Interviewer: The target is a bacterial MarR family EPS-associated transcriptional regulator, with this sequence: MSASAEESSLRVLRLLEKNPQLTQRELAVELGVSLGKANYCVQALLTKGFIKLQNFRGSNNKLAYAYLLTPSGIAAKSNLALSFLQIKMAEYERLRAEIELLQRETGVVALHGGVVNQMDVT

The starting minibinder reads: SVEEVLRDMRNNEELYAILVEQAREEYRESGEMSPEELQEMLAALRKQYEENKADFEKELAEELAQ

How does it sit?

Designer: Every structure and outcome here is computed, with binding judged by a model's interface score rather than measured. The binder lays two helices on the target. From the first, Leu15, Ile18 and Leu19 meet a patch including target Asn39, Gln43, Leu46 and Leu53. From the second, Met41 and Leu45 cover target strands, Phe56 rests on target Leu35 and Gly36, and Glu37 and Asp55 pair with target Arg57 and Arg25, respectively.

Interviewer: What happens with valine in place of Leu19 and tryptophan in place of Gln48?

Designer: That candidate is far inferior by the score, with no reliable binding arrangement. Leu19 lies against target Leu53, and Gln48 hydrogen-bonds to target Gln24 and Tyr65. Valine may fall short, or tryptophan may crowd a polar site.

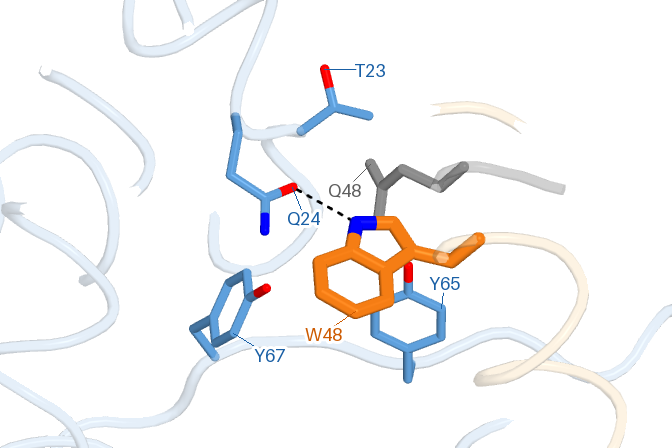
Tryptophan in place of Gln48 near target Gln24, Tyr65 and Tyr67, with the old side chain gray, the new one orange and target residues blue. Throughout, dashed lines are the polar contacts of just the one model drawn; some don't hold up in repeat predictions, and the text doesn't count them.

Interviewer: And aspartate in place of Glu14, with tyrosine in place of Leu45?

Designer: Predicted binding diminishes sharply, and the model cannot place the binder with confidence. Glu14 hydrogen-bonds to target Gln43, while Leu45 nestles against target Leu53 and Tyr65. Aspartate has less reach, and tyrosine may need too much room.

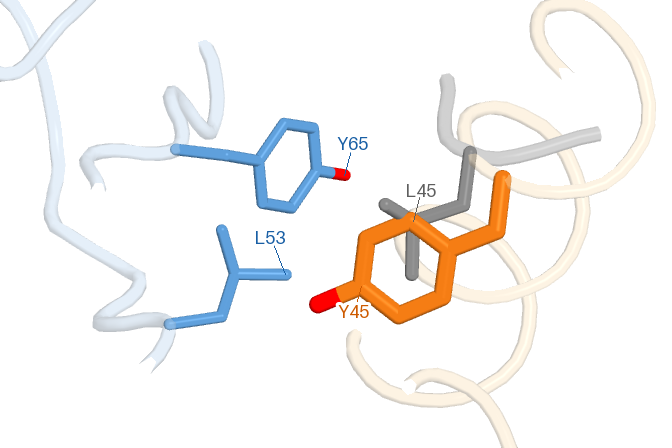
Tyrosine in place of Leu45, beside target Leu53 and Tyr65.

Interviewer: What about aspartate in place of Glu14, with lysine in place of Glu51?

Designer: The score is essentially level, so the starting design remains the incumbent. Asp14 loses the bond to target Gln43. Lys51 brings a like charge near target Arg25, but leans on it and keeps the backbone hydrogen bond. Since aspartate is tolerated here, Tyr45 is the likelier cause of the previous drop.

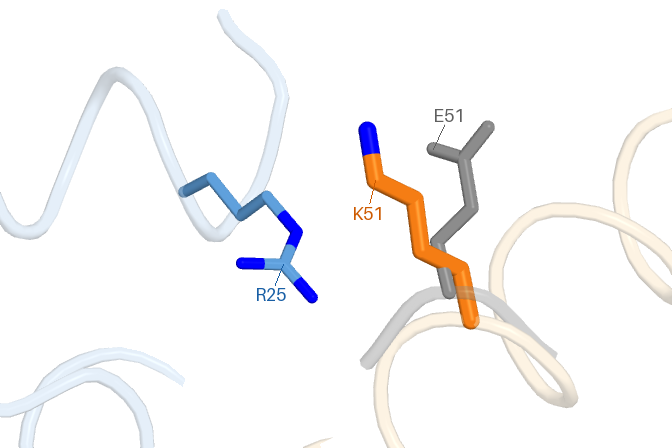
Lysine in place of Glu51, beside target Arg25.

Interviewer: How about asparagine in place of Leu15 and tryptophan in place of Ala23, both in the first helix?

Designer: They are expected to reduce affinity greatly, and no dependable pose emerges. Leu15 fits among target Gln24, Asn39 and Gln43, whereas Ala23 only grazes target Leu53. Losing a nonpolar anchor or adding a large ring could each explain it.

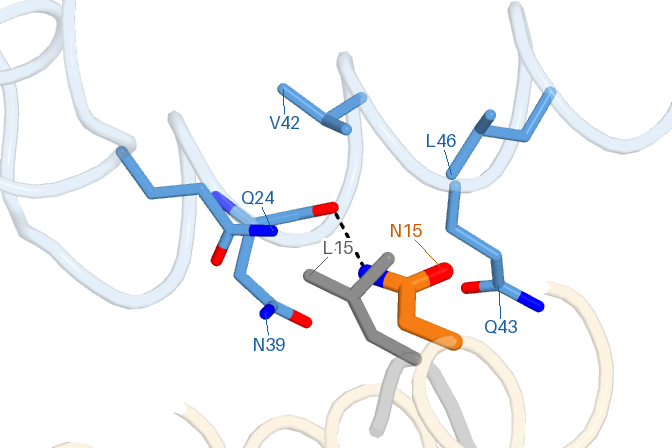
Asparagine in place of Leu15, with target Gln24, Asn39, Val42, Gln43 and Leu46.

Interviewer: In the second helix, what of leucine in place of Met41 and tyrosine in place of Leu45?

Designer: This pair is markedly inferior by the score, with the binder's position uncertain. Flexible Met41 spans target Leu53, Asn55 and Leu63, which branched leucine might not manage. But Tyr45 appears in another steep loss, so Leu41 may be harmless.

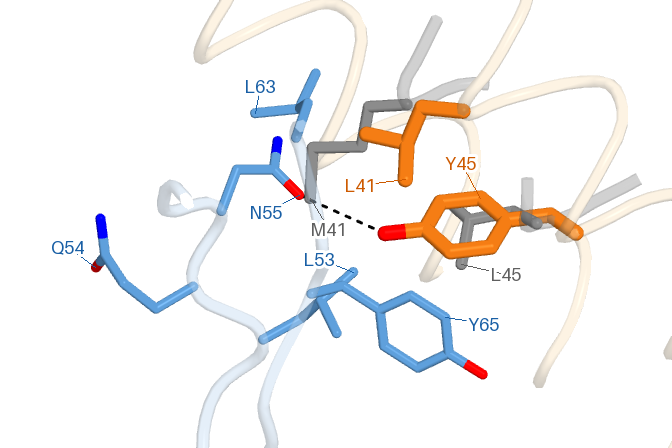
Leucine in place of Met41 and tyrosine in place of Leu45, with target Leu53, Asn55, Leu63 and Tyr65.

Interviewer: Suppose we take serine in place of Asp8 and phenylalanine in place of Gln22?

Designer: Predicted affinity hardly moves. Ser8 largely lets go of target Gly36. Phe22 trades a hydrogen bond to the target Leu53 backbone for packing along that strand, through Asn55. Binder Leu19 gains contact with target Tyr65, while binder Leu15 and Gln48 lose some packing. The gains and losses may cancel.

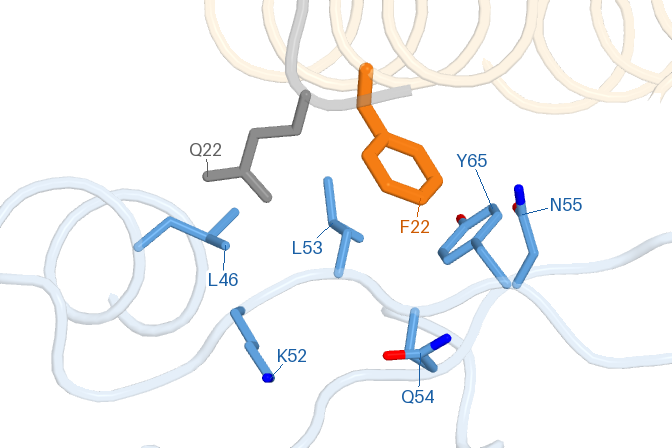
Phenylalanine in place of Gln22, near target Leu53, Gln54 and Asn55.

Interviewer: And tryptophan in place of Leu45, with leucine in place of Asn52?

Designer: These are predicted to diminish binding severely, leaving no trustworthy pose. Another aromatic may overfill the space by target Leu53 and Tyr65. Binder Asn52 also hydrogen-bonds to target Arg25 and touches target Leu35, and a leucine side chain cannot supply that bond.

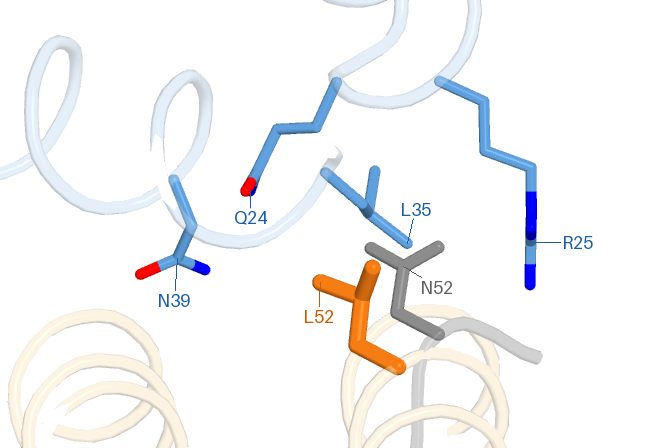
Leucine in place of Asn52, with target Gln24, Arg25, Leu35 and Asn39.

Interviewer: What does phenylalanine in place of Leu19 do alongside asparagine in place of Gln48?

Designer: The candidate is plainly inferior by the score, and its placement is unresolved. A rigid ring may sit poorly against target Leu53, and asparagine may be too short to reach target Gln24 and Tyr65. The two effects cannot be separated.

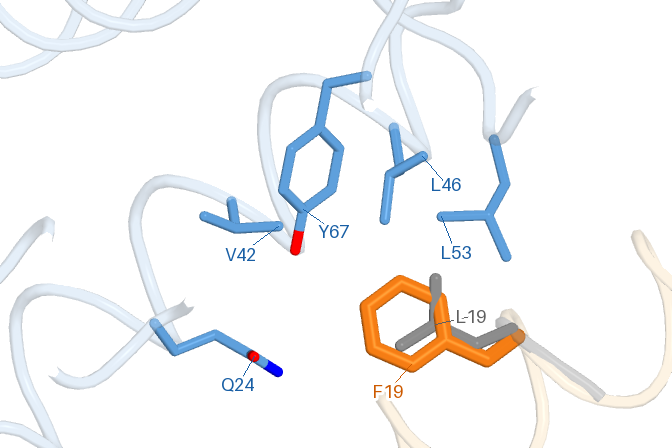
Phenylalanine in place of Leu19, with target Gln24, Leu46, Leu53 and Tyr67.

Interviewer: What about alanine in place of Glu26 and aspartate in place of Leu45?

Designer: Expected affinity falls a long way, again without a credible pose. Alanine cannot make Glu26's hydrogen bonds to target Gln54 and the Asn55 backbone. Aspartate would put a charge against target Leu53 and Tyr65, where burying it is probably costly.

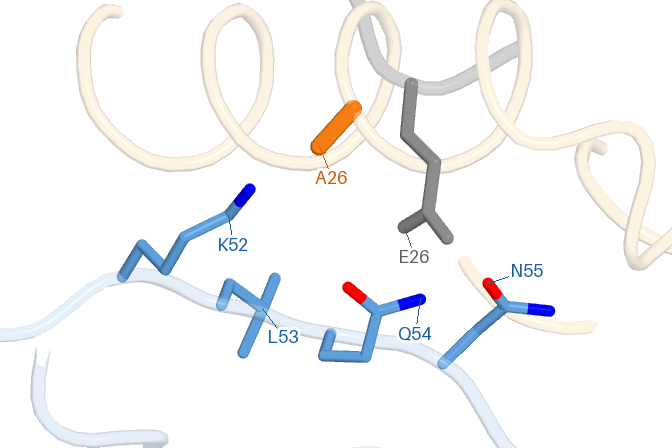
Alanine in place of Glu26, overlaid on the incumbent's pose, near target Gln54 and Asn55.

Interviewer: How does leucine in place of Ile18 fare with glutamate in place of Met33, in the connecting loop?

Designer: Together they are predicted to boost binding, and this candidate becomes the incumbent. Leu18 rests on target Leu46, as isoleucine does. Glu33 turns simple packing on target Asn55 into a hydrogen bond, a natural match for an amide. Either change could carry the gain.

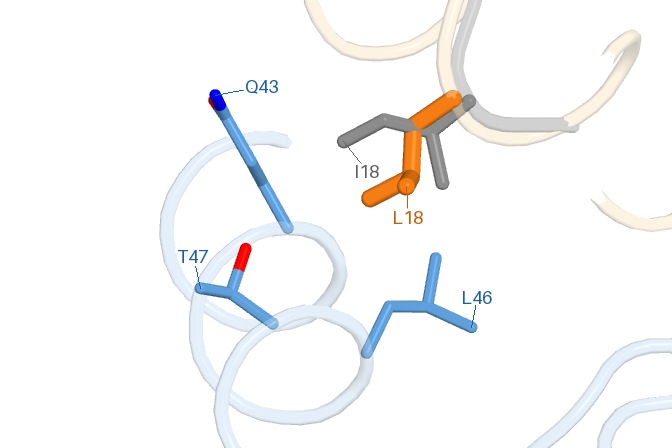
Leucine in place of Ile18, with target Gln43, Leu46 and Thr47.

Interviewer: On that incumbent, what of glutamate in place of Leu19 and aspartate in place of Glu37?

Designer: The result is superior by the score, so both are carried forward. Leu19 offers only packing, here on target Leu46 and Leu53. Glu19 still touches Leu53, and also hydrogen-bonds to target Gln24 and Tyr67, suggesting the site suits a flexible chain with a polar tip. Asp37 keeps the salt bridge to target Arg57. Elsewhere, binder Asn12 gains a bond to target Asn39 and binder Leu15 reaches target Val42, although binder Gln48 loses a bond to Gln24.

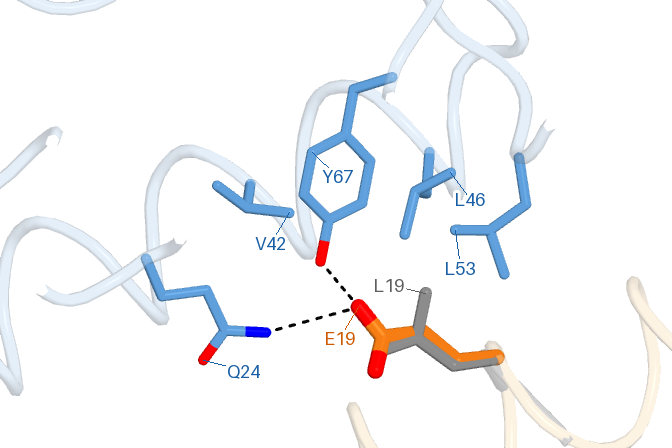
Glutamate in place of Leu19, with target Gln24, Leu46, Leu53 and Tyr67.

Interviewer: And proline in place of Glu14, with tryptophan in place of Asp37?

Designer: That is expected to reduce affinity. Pro14 gives up the bond to target Gln43 and may strain the helix. Trp37 lies on target Asn55 but forfeits the Arg57 salt bridge, and binder Glu33 loses its bond to Asn55. Since the Gln43 bond seemed dispensable earlier, the lost bridge or the proline itself is more suspect.

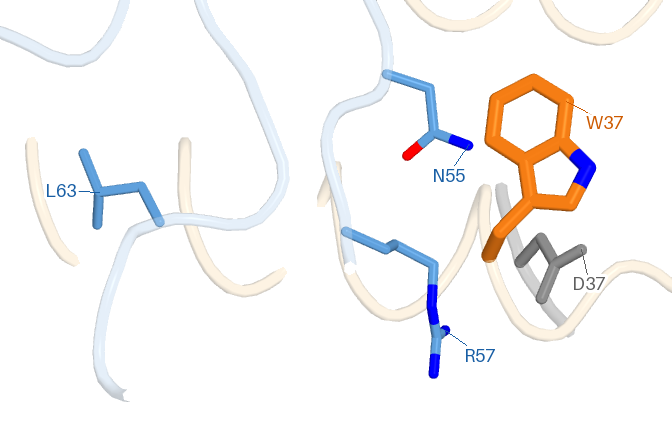
Tryptophan in place of Asp37, with target Asn55, Arg57 and Leu63.

Interviewer: What about proline in place of Asn12 and alanine in place of Phe56?

Designer: By the score this is far inferior, and the model finds no convincing fit. Proline cannot offer Asn12's bond to target Asn39 and tends to disrupt helices. Alanine removes the ring covering target Leu35 and Gly36, where glycine's lack of a side chain lets a flat group lie close.

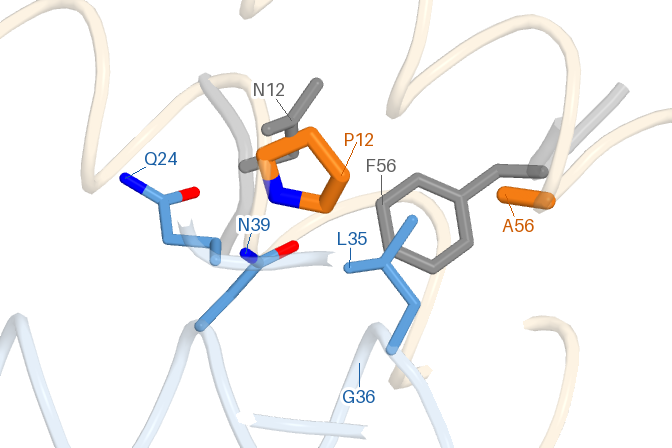
Alanine in place of Phe56 and proline in place of Asn12, with target Leu35, Gly36 and Asn39.

Interviewer: How about methionine in place of Glu40 and leucine in place of Phe56?

Designer: A large loss of binding is predicted. Neither new residue holds a stable contact with the target. In the incumbent, Glu40 pairs with target Arg57 and bonds to the target Leu63 backbone, while Phe56 covers target Leu35 and Gly36. Binder Glu33 and Glu51 also lose hydrogen bonds. Both candidates lacking Phe56 fare badly, hinting that the ring matters.

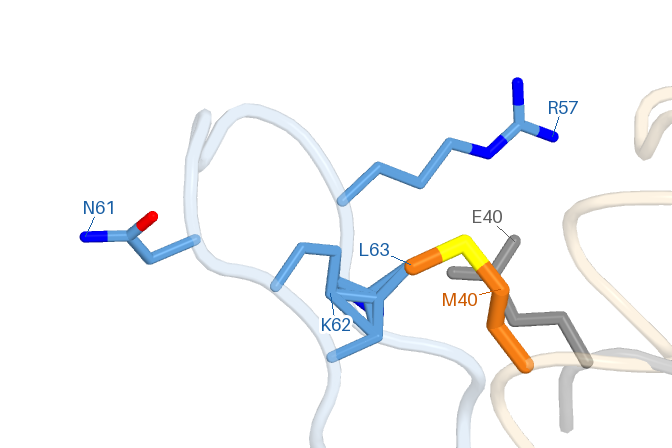
Methionine in place of Glu40, near target Arg57 and Leu63.

Interviewer: What happens with glutamate in place of Gln22 and glutamine in place of Glu26?

Designer: Expected affinity is about unchanged, and the incumbent stays. Both original residues now merely brush the target, and both replacements hydrogen-bond to the target Leu53 backbone. However, binder Glu19 and Gln48 lose bonds to target Gln24, perhaps offsetting that.

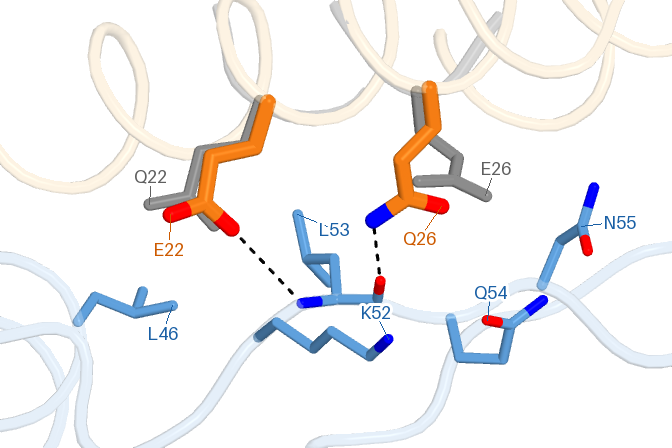
Glutamate in place of Gln22 and glutamine in place of Glu26, near target Lys52, Leu53 and Gln54.

Interviewer: And alanine in place of Glu40, with isoleucine in place of Leu45?

Designer: They are expected to enhance affinity, giving a new incumbent. The contacts do not explain why. Ala40 sheds the links to target Arg57 and Leu63, Ile45 keeps target Tyr65 but leaves Leu53, and binder Glu19 loses its bond to target Gln24. Glu40 thus looks dispensable, which points further toward Phe56 in the earlier loss.

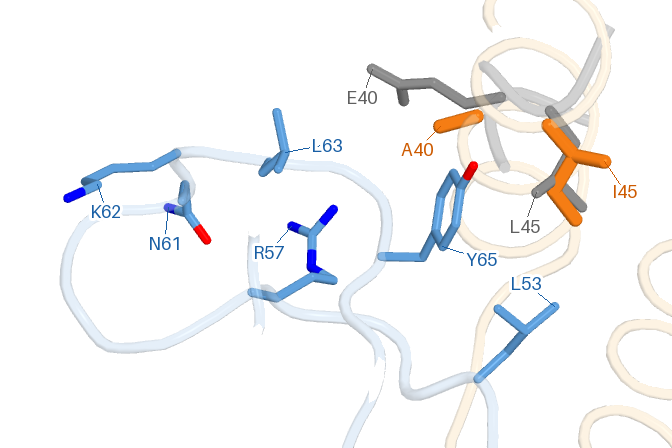
Isoleucine in place of Leu45 and alanine in place of Glu40, with target Leu53, Arg57, Leu63 and Tyr65.

Interviewer: Which design is best overall?

Designer: That one, which keeps Leu18, Glu19, Glu33, Asp37, Ala40 and Ile45. It is far superior to the start by the score, with a confidently modelled interface. Its sequence is: SVEEVLRDMRNNEELYALEVEQAREEYRESGEESPEDLQAMLAAIRKQYEENKADFEKELAEELAQ

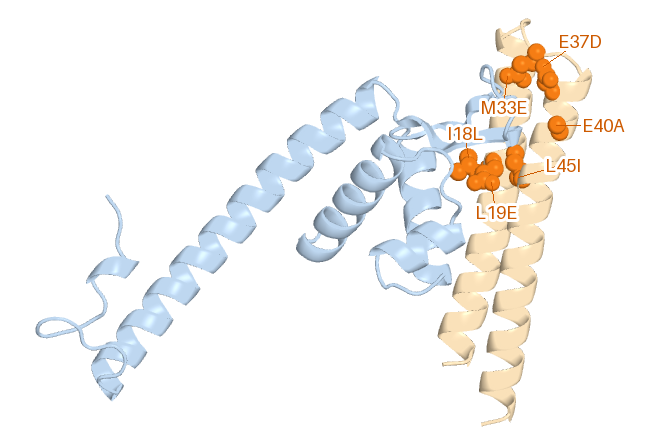
The final complex, with the target pale blue, the binder pale orange and side chains that differ from the start as orange spheres.

Interviewer: So what does this target want from a binder?

Designer: The predictions favor nonpolar contacts bordered by polar ones, though paired changes make each assignment an inference. They favor leucines at binder positions 15 and 18 against the target helix bearing Val42 and Leu46, Met41 and a compact aliphatic residue at 45 over target Tyr65, and an aromatic ring at 56 over target Leu35 and Gly36. Around these, binder Glu19 and Gln48 bond to target Tyr67, binder Asn12 bonds to target Asn39, and binder Asn52 bonds to target Gln24 and Arg25. Acids at binder positions 37 and 55 meet target Arg57 and Arg25.

Binder positions 8, 22 and 51 look more forgiving, and alanine suffices at 40. The predictions argue against aromatics or aspartate at 45, shrinking Phe56, replacing Leu15 with a small polar residue, altering Gln48 and putting proline in the first helix.